Tuning a nanobody against a YybH family protein

The target was a YybH family protein from Nocardia fluminea, possibly a single domain of it. Its binding site spanned helices, strands and loops, and combined tryptophan side chains with several aspartates.

Target sequence: MLAAITGVFGRLEAALTAKDAAAFDSVFTDDVVFVNPAGSVFLSWDELHAYHLAAMGKMPDAEAHFEILAMRCLAGGHAIVTVEQTLRTPDFSVTNRGTWVFTERDGTWWVCSVHNMNLAGSADGNAA

Starting binder, a 116-residue nanobody: QVQLVESGGGLVRTGGSLRLSCAASGSKFGILLTKWYRQAPGLQREWIATIYRSGSAKYASSVEGRFTGSRENEETVYLYLNNLEPEDTAVYYCEVVLPQSPDRYWGQGTQVTVSS

Here is the predicted structure of the unmutated complex.
Amino acid sequence: MLAAITGVFGRLEAALTAKDAAAFDSVFTDDVVFVNPAGSVFLSWDELHAYHLAAMGKMPDAEAHFEILAMRCLAGGHAIVTVEQTLRTPDFSVTNRGTWVFTERDGTWWVCSVHNMNLAGSADGNAA
Amino acid sequence: QVQLVESGGGLVRTGGSLRLSCAASGSKFGILLTKWYRQAPGLQREWIATIYRSGSAKYASSVEGRFTGSRENEETVYLYLNNLEPEDTAVYYCEVVLPQSPDRYWGQGTQVTVSS
């Protein structure tokens, strides 16, 4: 579980750094519920993907990092993960925190719910 | 190993119809999304359609209303080409994205030729 979920965040880092919305969104379920750092709500994969295409198209070149702050394993193949996401450019960095809910399907871990939040004093600009 | 095959091209007269197929074999979770492109000789490749996981689709203005994408199943997507015109003559390609993967998969292309 931990290694698989860590692997998912590694792929998310690479995809966000590359501004590859399709690769980034490849880990979400069809019925994902996603709340972005500004509080906007996306209720399907299609809505989330349209949002990520637009947001990553406006994003400056940056390196993305996800740090797992905590993980709670639940019965029935679920995990609640507290994560810190940092996007760093040569000129600045922005950070948000979020709760990411994972579900296991056929030995593979998927993200089915995300609630991200900007930190106090952070710039509004993190796409994920 | 994932392999991607386009098929369904051919020679048709103006006003004719074809059904293109994009099929991925070896994928554990099927297709996440499919993009269709075409390339006429001497021109740049042009995006023409995206068929999403849900089966919904978006189209380039040049083909909207004439082309329709649909998802047959987890592994196969169709693009229906209707009211074809000589300007639609091109090699048609599909690009697929698979779940849980950053990789892109392209087929070999299928030729569509529209005669007057």

Residues are numbered sequentially along each chain, not by an antibody scheme. In the binder's CDR1 loop, Phe29 lay against target Trp110, and Leu32 against target Ser26 and Trp45. CDR2 met target Asp30, Trp45, Asp46 and His49, while CDR3 reached target Arg11, Asp20, Ser26 and Trp110. All structures and binding effects described here, however plausible, were computed and not measured. Each trial mutated the best design so far, called the template.

In the first trial, S101D was predicted to bind about as well as the template. Binder Ser101 had made a backbone hydrogen bond to target Ser26, whereas aspartate only grazed that residue. The bond appeared dispensable, but the mutation offered no advantage and was not kept.

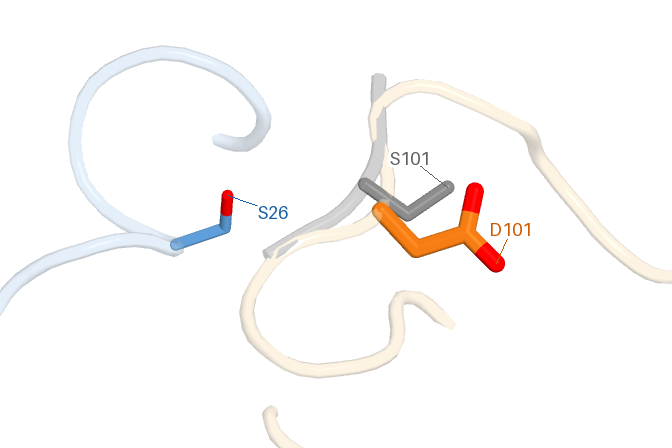
S101D beside target Ser26, with the old side chain in gray, the new one in orange and the target in blue. The close-ups each come from a single predicted structure, whose polar contacts are dashed; only those that persist from model to model count as bonds in the text.

What L32I with S101E produced was far weaker predicted binding. Binder Leu32 had rested on target Ser26 and Trp45, and binder Ser101 had bonded to the same serine. The variant could not be placed reliably on the target, so neither mutation could be singled out, and the template stood.

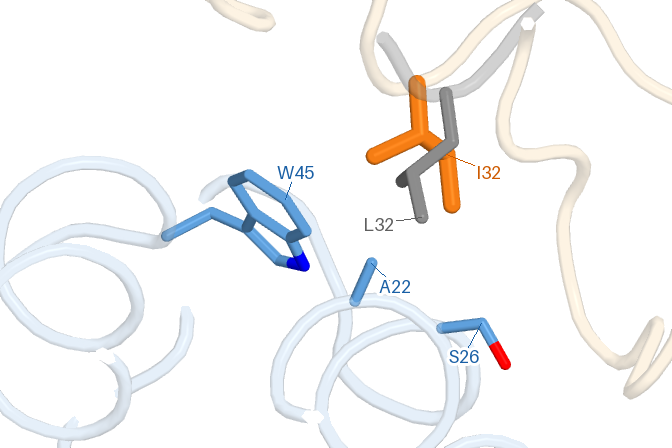
L32I with target Ala22, Ser26 and Trp45.

After P99Y and S101T, the binder showed a gain in predicted affinity. Tyr99 lay against target Trp110, as proline had, while Thr101 gave up the bond to target Ser26 and only brushed the surface. Binder Leu33 also lost contact with target His49. A broad aromatic ring may have suited the tryptophan better, although the two effects were not separated. Both mutations entered the template.

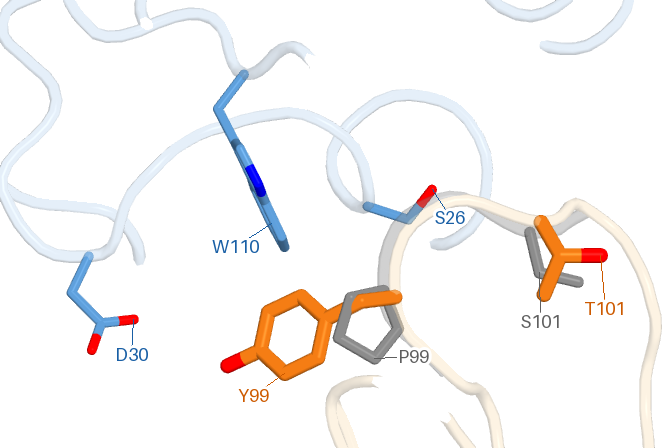
P99Y and S101T with target Ser26, Asp30 and Trp110.

Under R53F and S54L, modelled binding was far worse. Binder Arg53 had formed a salt bridge with target Asp30, and binder Ser54 a hydrogen bond with target Asp46. No dependable pose emerged, plausibly because hydrophobic side chains could offer these carboxylates neither charge nor hydrogen bonds. The pair was discarded.

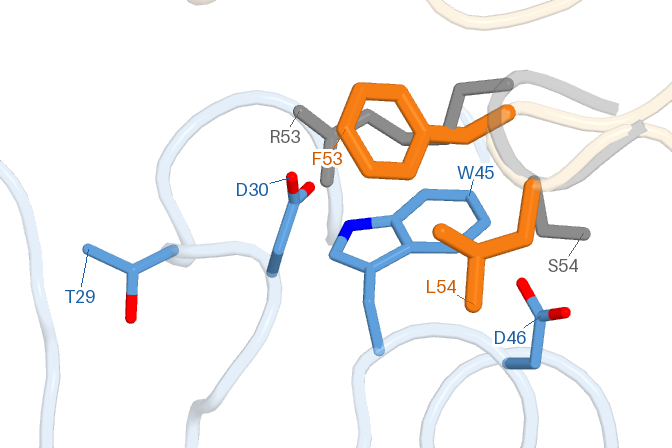
R53F and S54L laid onto the earlier design's pose, with target Thr29, Asp30, Trp45 and Asp46.

Judged against the template, the variant carrying V97I and Y99M had a looser predicted hold. Ile97 met target Ala22 more fully than valine had, and Met99 still lay on target Trp110. Binder Arg53 and Gln100 gained hydrogen bonds, but binder Lys28 lost its bonds to target Asp106 and Thr108. That loss, or removal of the aromatic ring, may have outweighed the gains. The template was unchanged.

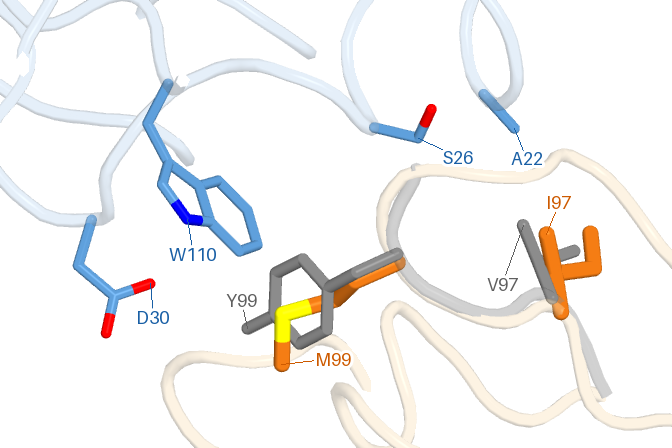
V97I and Y99M with target Ala22, Ser26, Asp30 and Trp110.

S56R with Y99F, compared with the template, was predicted to bind less well. Arg56 made a salt bridge to target Asp46, which serine had scarcely reached, Phe99 stayed against target Trp110, and binder Arg53 gained a bond to the backbone of target Phe28. These contacts did not explain the decline. The tyrosine hydroxyl may have mattered, but its removal was not tested alone. Neither mutation was adopted.

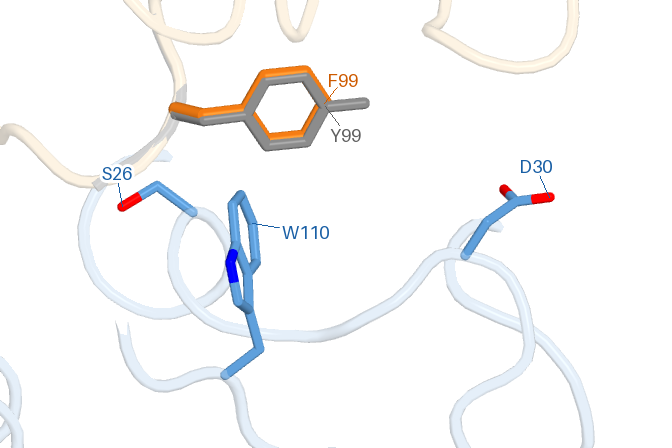
Y99F with target Ser26, Asp30 and Trp110.

The single mutation P102G produced tighter predicted binding. Binder Pro102 had only skimmed target Ala23, whereas Gly102 made a backbone hydrogen bond to target Ser26. Binder Arg53 also gained a bond to the backbone of target Phe28, and the backbone of binder Gln100 one to target Arg11. Proline restricts the chain and lacks an amide hydrogen, so glycine probably let CDR3 settle into a better bonding geometry. Gly102 joined the template.

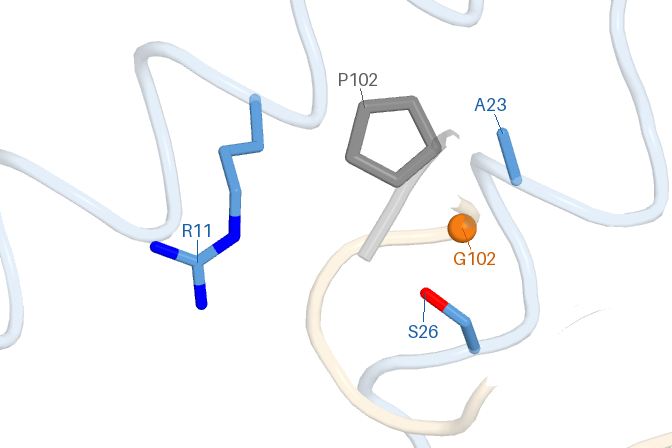
P102G with target Arg11, Ala23 and Ser26.

After Y99V, the binder showed a loss in computed affinity. Valine still touched target Trp110, and binder Ser56 gained a hydrogen bond to target Asp46, but binder Arg53 came away from target Trp45. This trial isolated position 99 and suggested that a small branched side chain covered the tryptophan less effectively than tyrosine, which was retained.

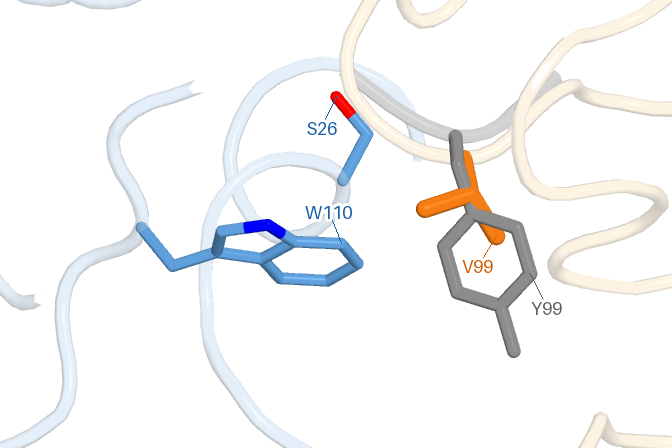
Y99V with target Ser26 and Trp110.

Under S56F and V97T, predicted binding was worse. Phe56, like the serine before it, hardly reached target Asp46, while Thr97 loosened the contact that valine had made with target Ala22. Threonine resembles valine in shape but replaces a methyl group with a hydroxyl, perhaps a poorer partner for alanine. The phenylalanine could also have contributed, and both were dropped.

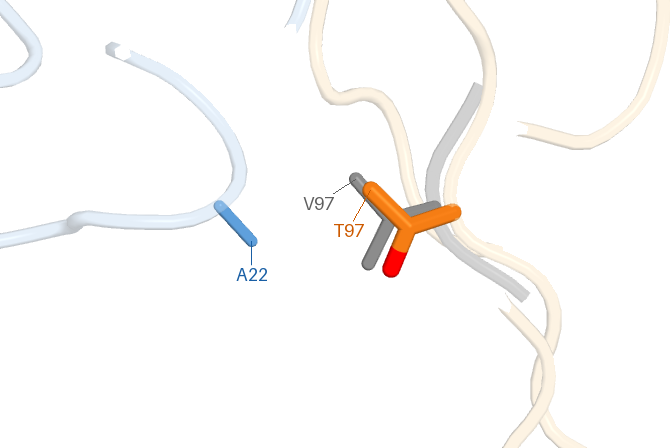
V97T with target Ala22.

Judged against the template, the A57T variant's modelled hold was neither appreciably firmer nor looser. Neither alanine nor threonine at binder position 57 made lasting contact with the target, which probably accounted for the indifference. The template kept alanine.

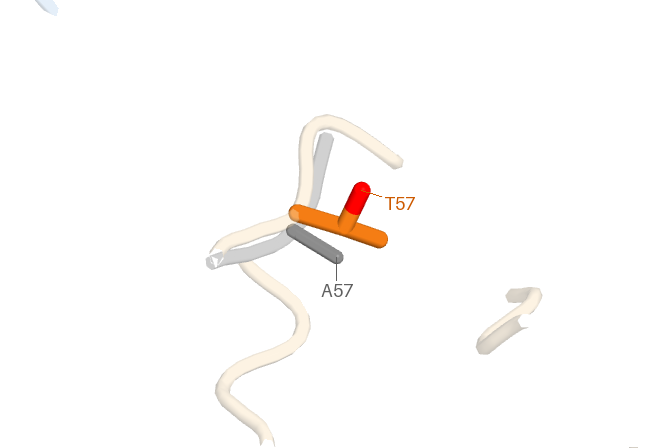
A57T, with no target residue close enough to be drawn.

L32I alone was predicted to bind far less well than the template. Isoleucine still lay against target Ser26 and Trp45, but binder Tyr52 lost its contact with that tryptophan. Isoleucine branches closer to the backbone than leucine, and this difference in shape may have disturbed the neighbouring packing. The mutation was rejected, and its cost suggested that it could have accounted for the earlier result with S101E.

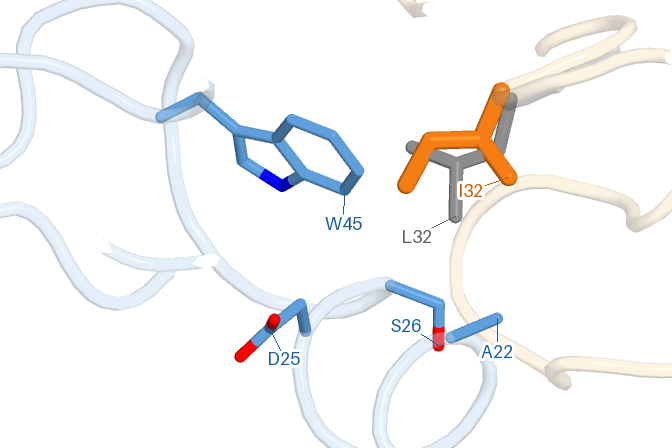
L32I with target Ala22, Asp25, Ser26 and Trp45.

What G102W produced was much weaker computed binding. The backbone bond from binder Gly102 to target Ser26 disappeared, and the nanobody took a different pose, with Trp102 against target Ala55, Lys58, Met59, Pro60, Leu87 and Phe92. The bulky ring probably did not fit the original arrangement, and its new contacts apparently did not compensate. Glycine stayed.

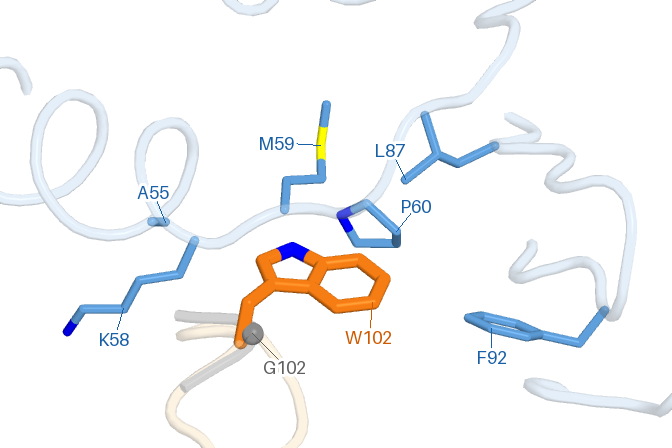
G102W, with the old binder laid onto the new pose, among target Ala55, Lys58, Met59, Pro60, Leu87 and Phe92.

After Y52D and L98Y, the binder showed a large loss in predicted affinity. Binder Tyr52 had leaned on target Trp45 and His49, while binder Leu98 had lightly touched target Ser26. The variant had no trustworthy pose and was set aside. Exchanging an aromatic ring for a carboxylate near an acidic surface was a plausible cause, though the larger residue at 98 could not be excluded.

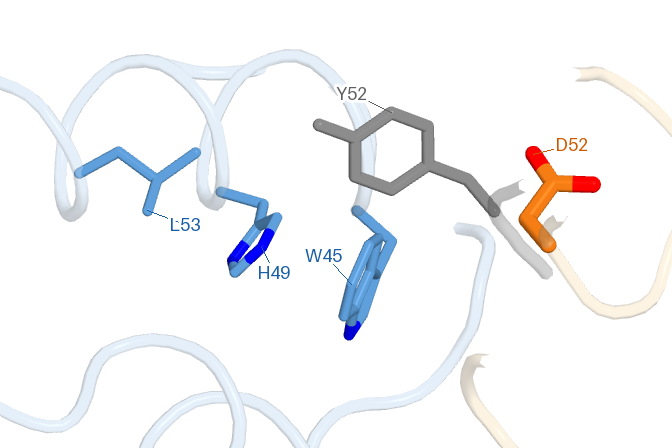
Y52D with target Trp45, His49 and Leu53.

Under S56R and R104H, modelled binding was better. Arg56 turned a marginal contact with target Asp46 into a salt bridge. His104 replaced arginine's salt bridge to target Asp20 with a hydrogen bond and close packing. Both aspartates thus had complementary partners, but S56R had also appeared in a losing pair, and neither mutation could be credited alone. Both were carried into the template.

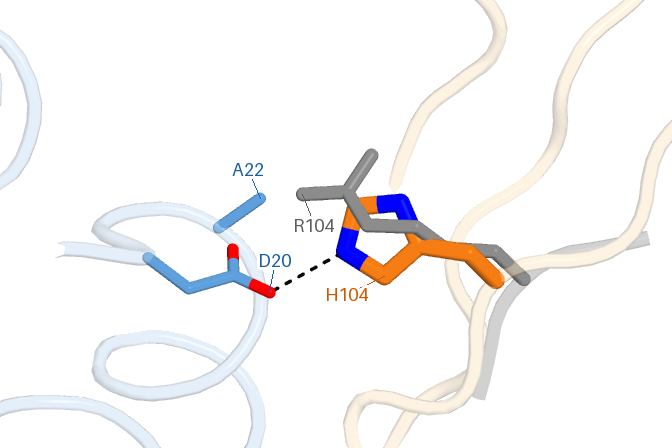
R104H with target Asp20 and Ala22.

Judged against this template, the variant with L32Y and R53M had a far looser predicted hold. Binder Leu32 had fitted against target Ser26 and Trp45, while binder Arg53 had paired with target Asp30, touched target Trp45 and bonded to the backbone of target Phe28. Methionine could not supply those polar interactions, and tyrosine may have crowded the leucine's place. No reliable pose was available to check either idea, and the pair was not kept.

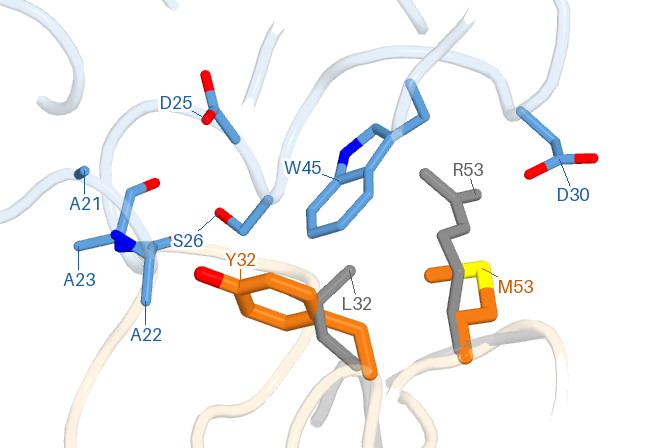
L32Y and R53M laid onto the earlier design's pose, with target residues including Ser26, Asp30 and Trp45.

L33D with R53S was predicted to bind far less well than the template. Binder Leu33 had covered target Ala22, so aspartate would have brought charge to a nonpolar contact, while serine was probably too short to replace the reach of binder Arg53 toward target Phe28 and Asp30. The variant's placement remained uncertain, and the template stood.

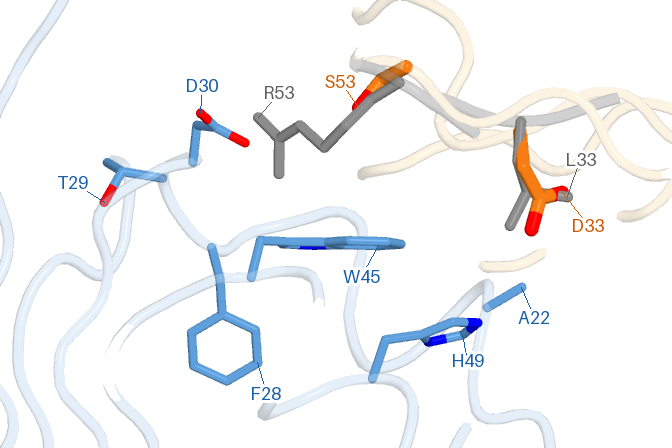
L33D and R53S laid onto the earlier design's pose, with target residues including Ala22, Phe28, Asp30 and Trp45.

Together, L32R and G102P produced far weaker predicted binding. Arginine put a long, charged side chain where leucine had met target Ser26 and Trp45, and proline undid the glycine whose backbone had bonded to target Ser26. No convincing pose was found. Earlier single mutations suggested that both positions were sensitive, and neither change was retained.

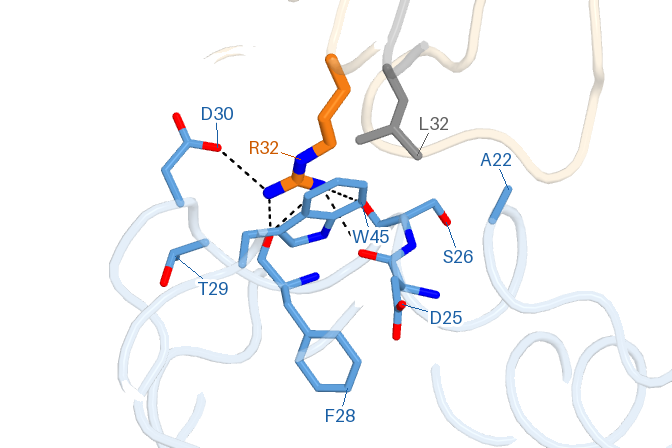
L32R with target residues including Asp25, Ser26, Asp30 and Trp45.

The best design carried S56R, P99Y, S101T, P102G and R104H. It had a confidently modelled interface and was predicted to bind far better than the starting nanobody.

Final sequence: QVQLVESGGGLVRTGGSLRLSCAASGSKFGILLTKWYRQAPGLQREWIATIYRSGRAKYASSVEGRFTGSRENEETVYLYLNNLEPEDTAVYYCEVVLYQTGDHYWGQGTQVTVSS

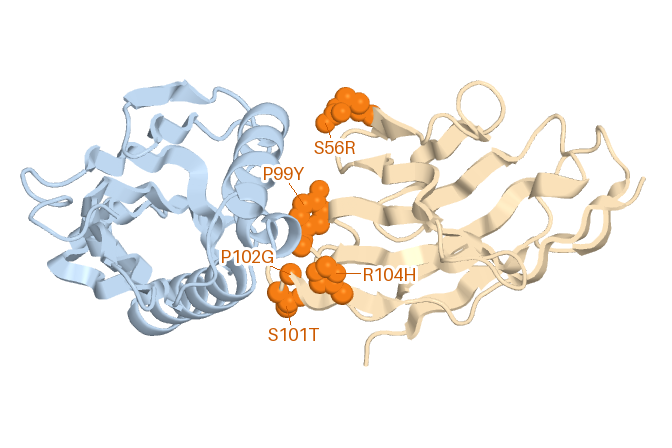
The whole final complex, with the target in pale blue, the binder in pale orange and side chains that differ from the start as orange spheres.

The predictions favored a binder that fitted closely around the target's tryptophans. Target Trp45 was best served by binder Leu32 and Tyr52, and target Trp110 by binder Phe29 and Tyr99, while nonpolar Leu33 and Val97 of the binder covered target Ala22. The surrounding aspartates suited positive or hydrogen-bonding partners: binder Arg53 for target Asp30, binder Arg56 for target Asp46, and binder His104 for target Asp20. Glycine was favored at binder position 102, where its backbone joined binder Gln100 in bonding to target Ser26. Binder Lys28, Phe29 and Gln100 were never mutated, so their importance rested on contacts alone.

The predictions argued against replacing binder Leu32, even with its isomer, against proline or tryptophan at 102, and against shrinking Tyr99 to valine. Less directly, the paired mutations warned against removing binder Arg53 or placing negative charge at positions 33 and 52.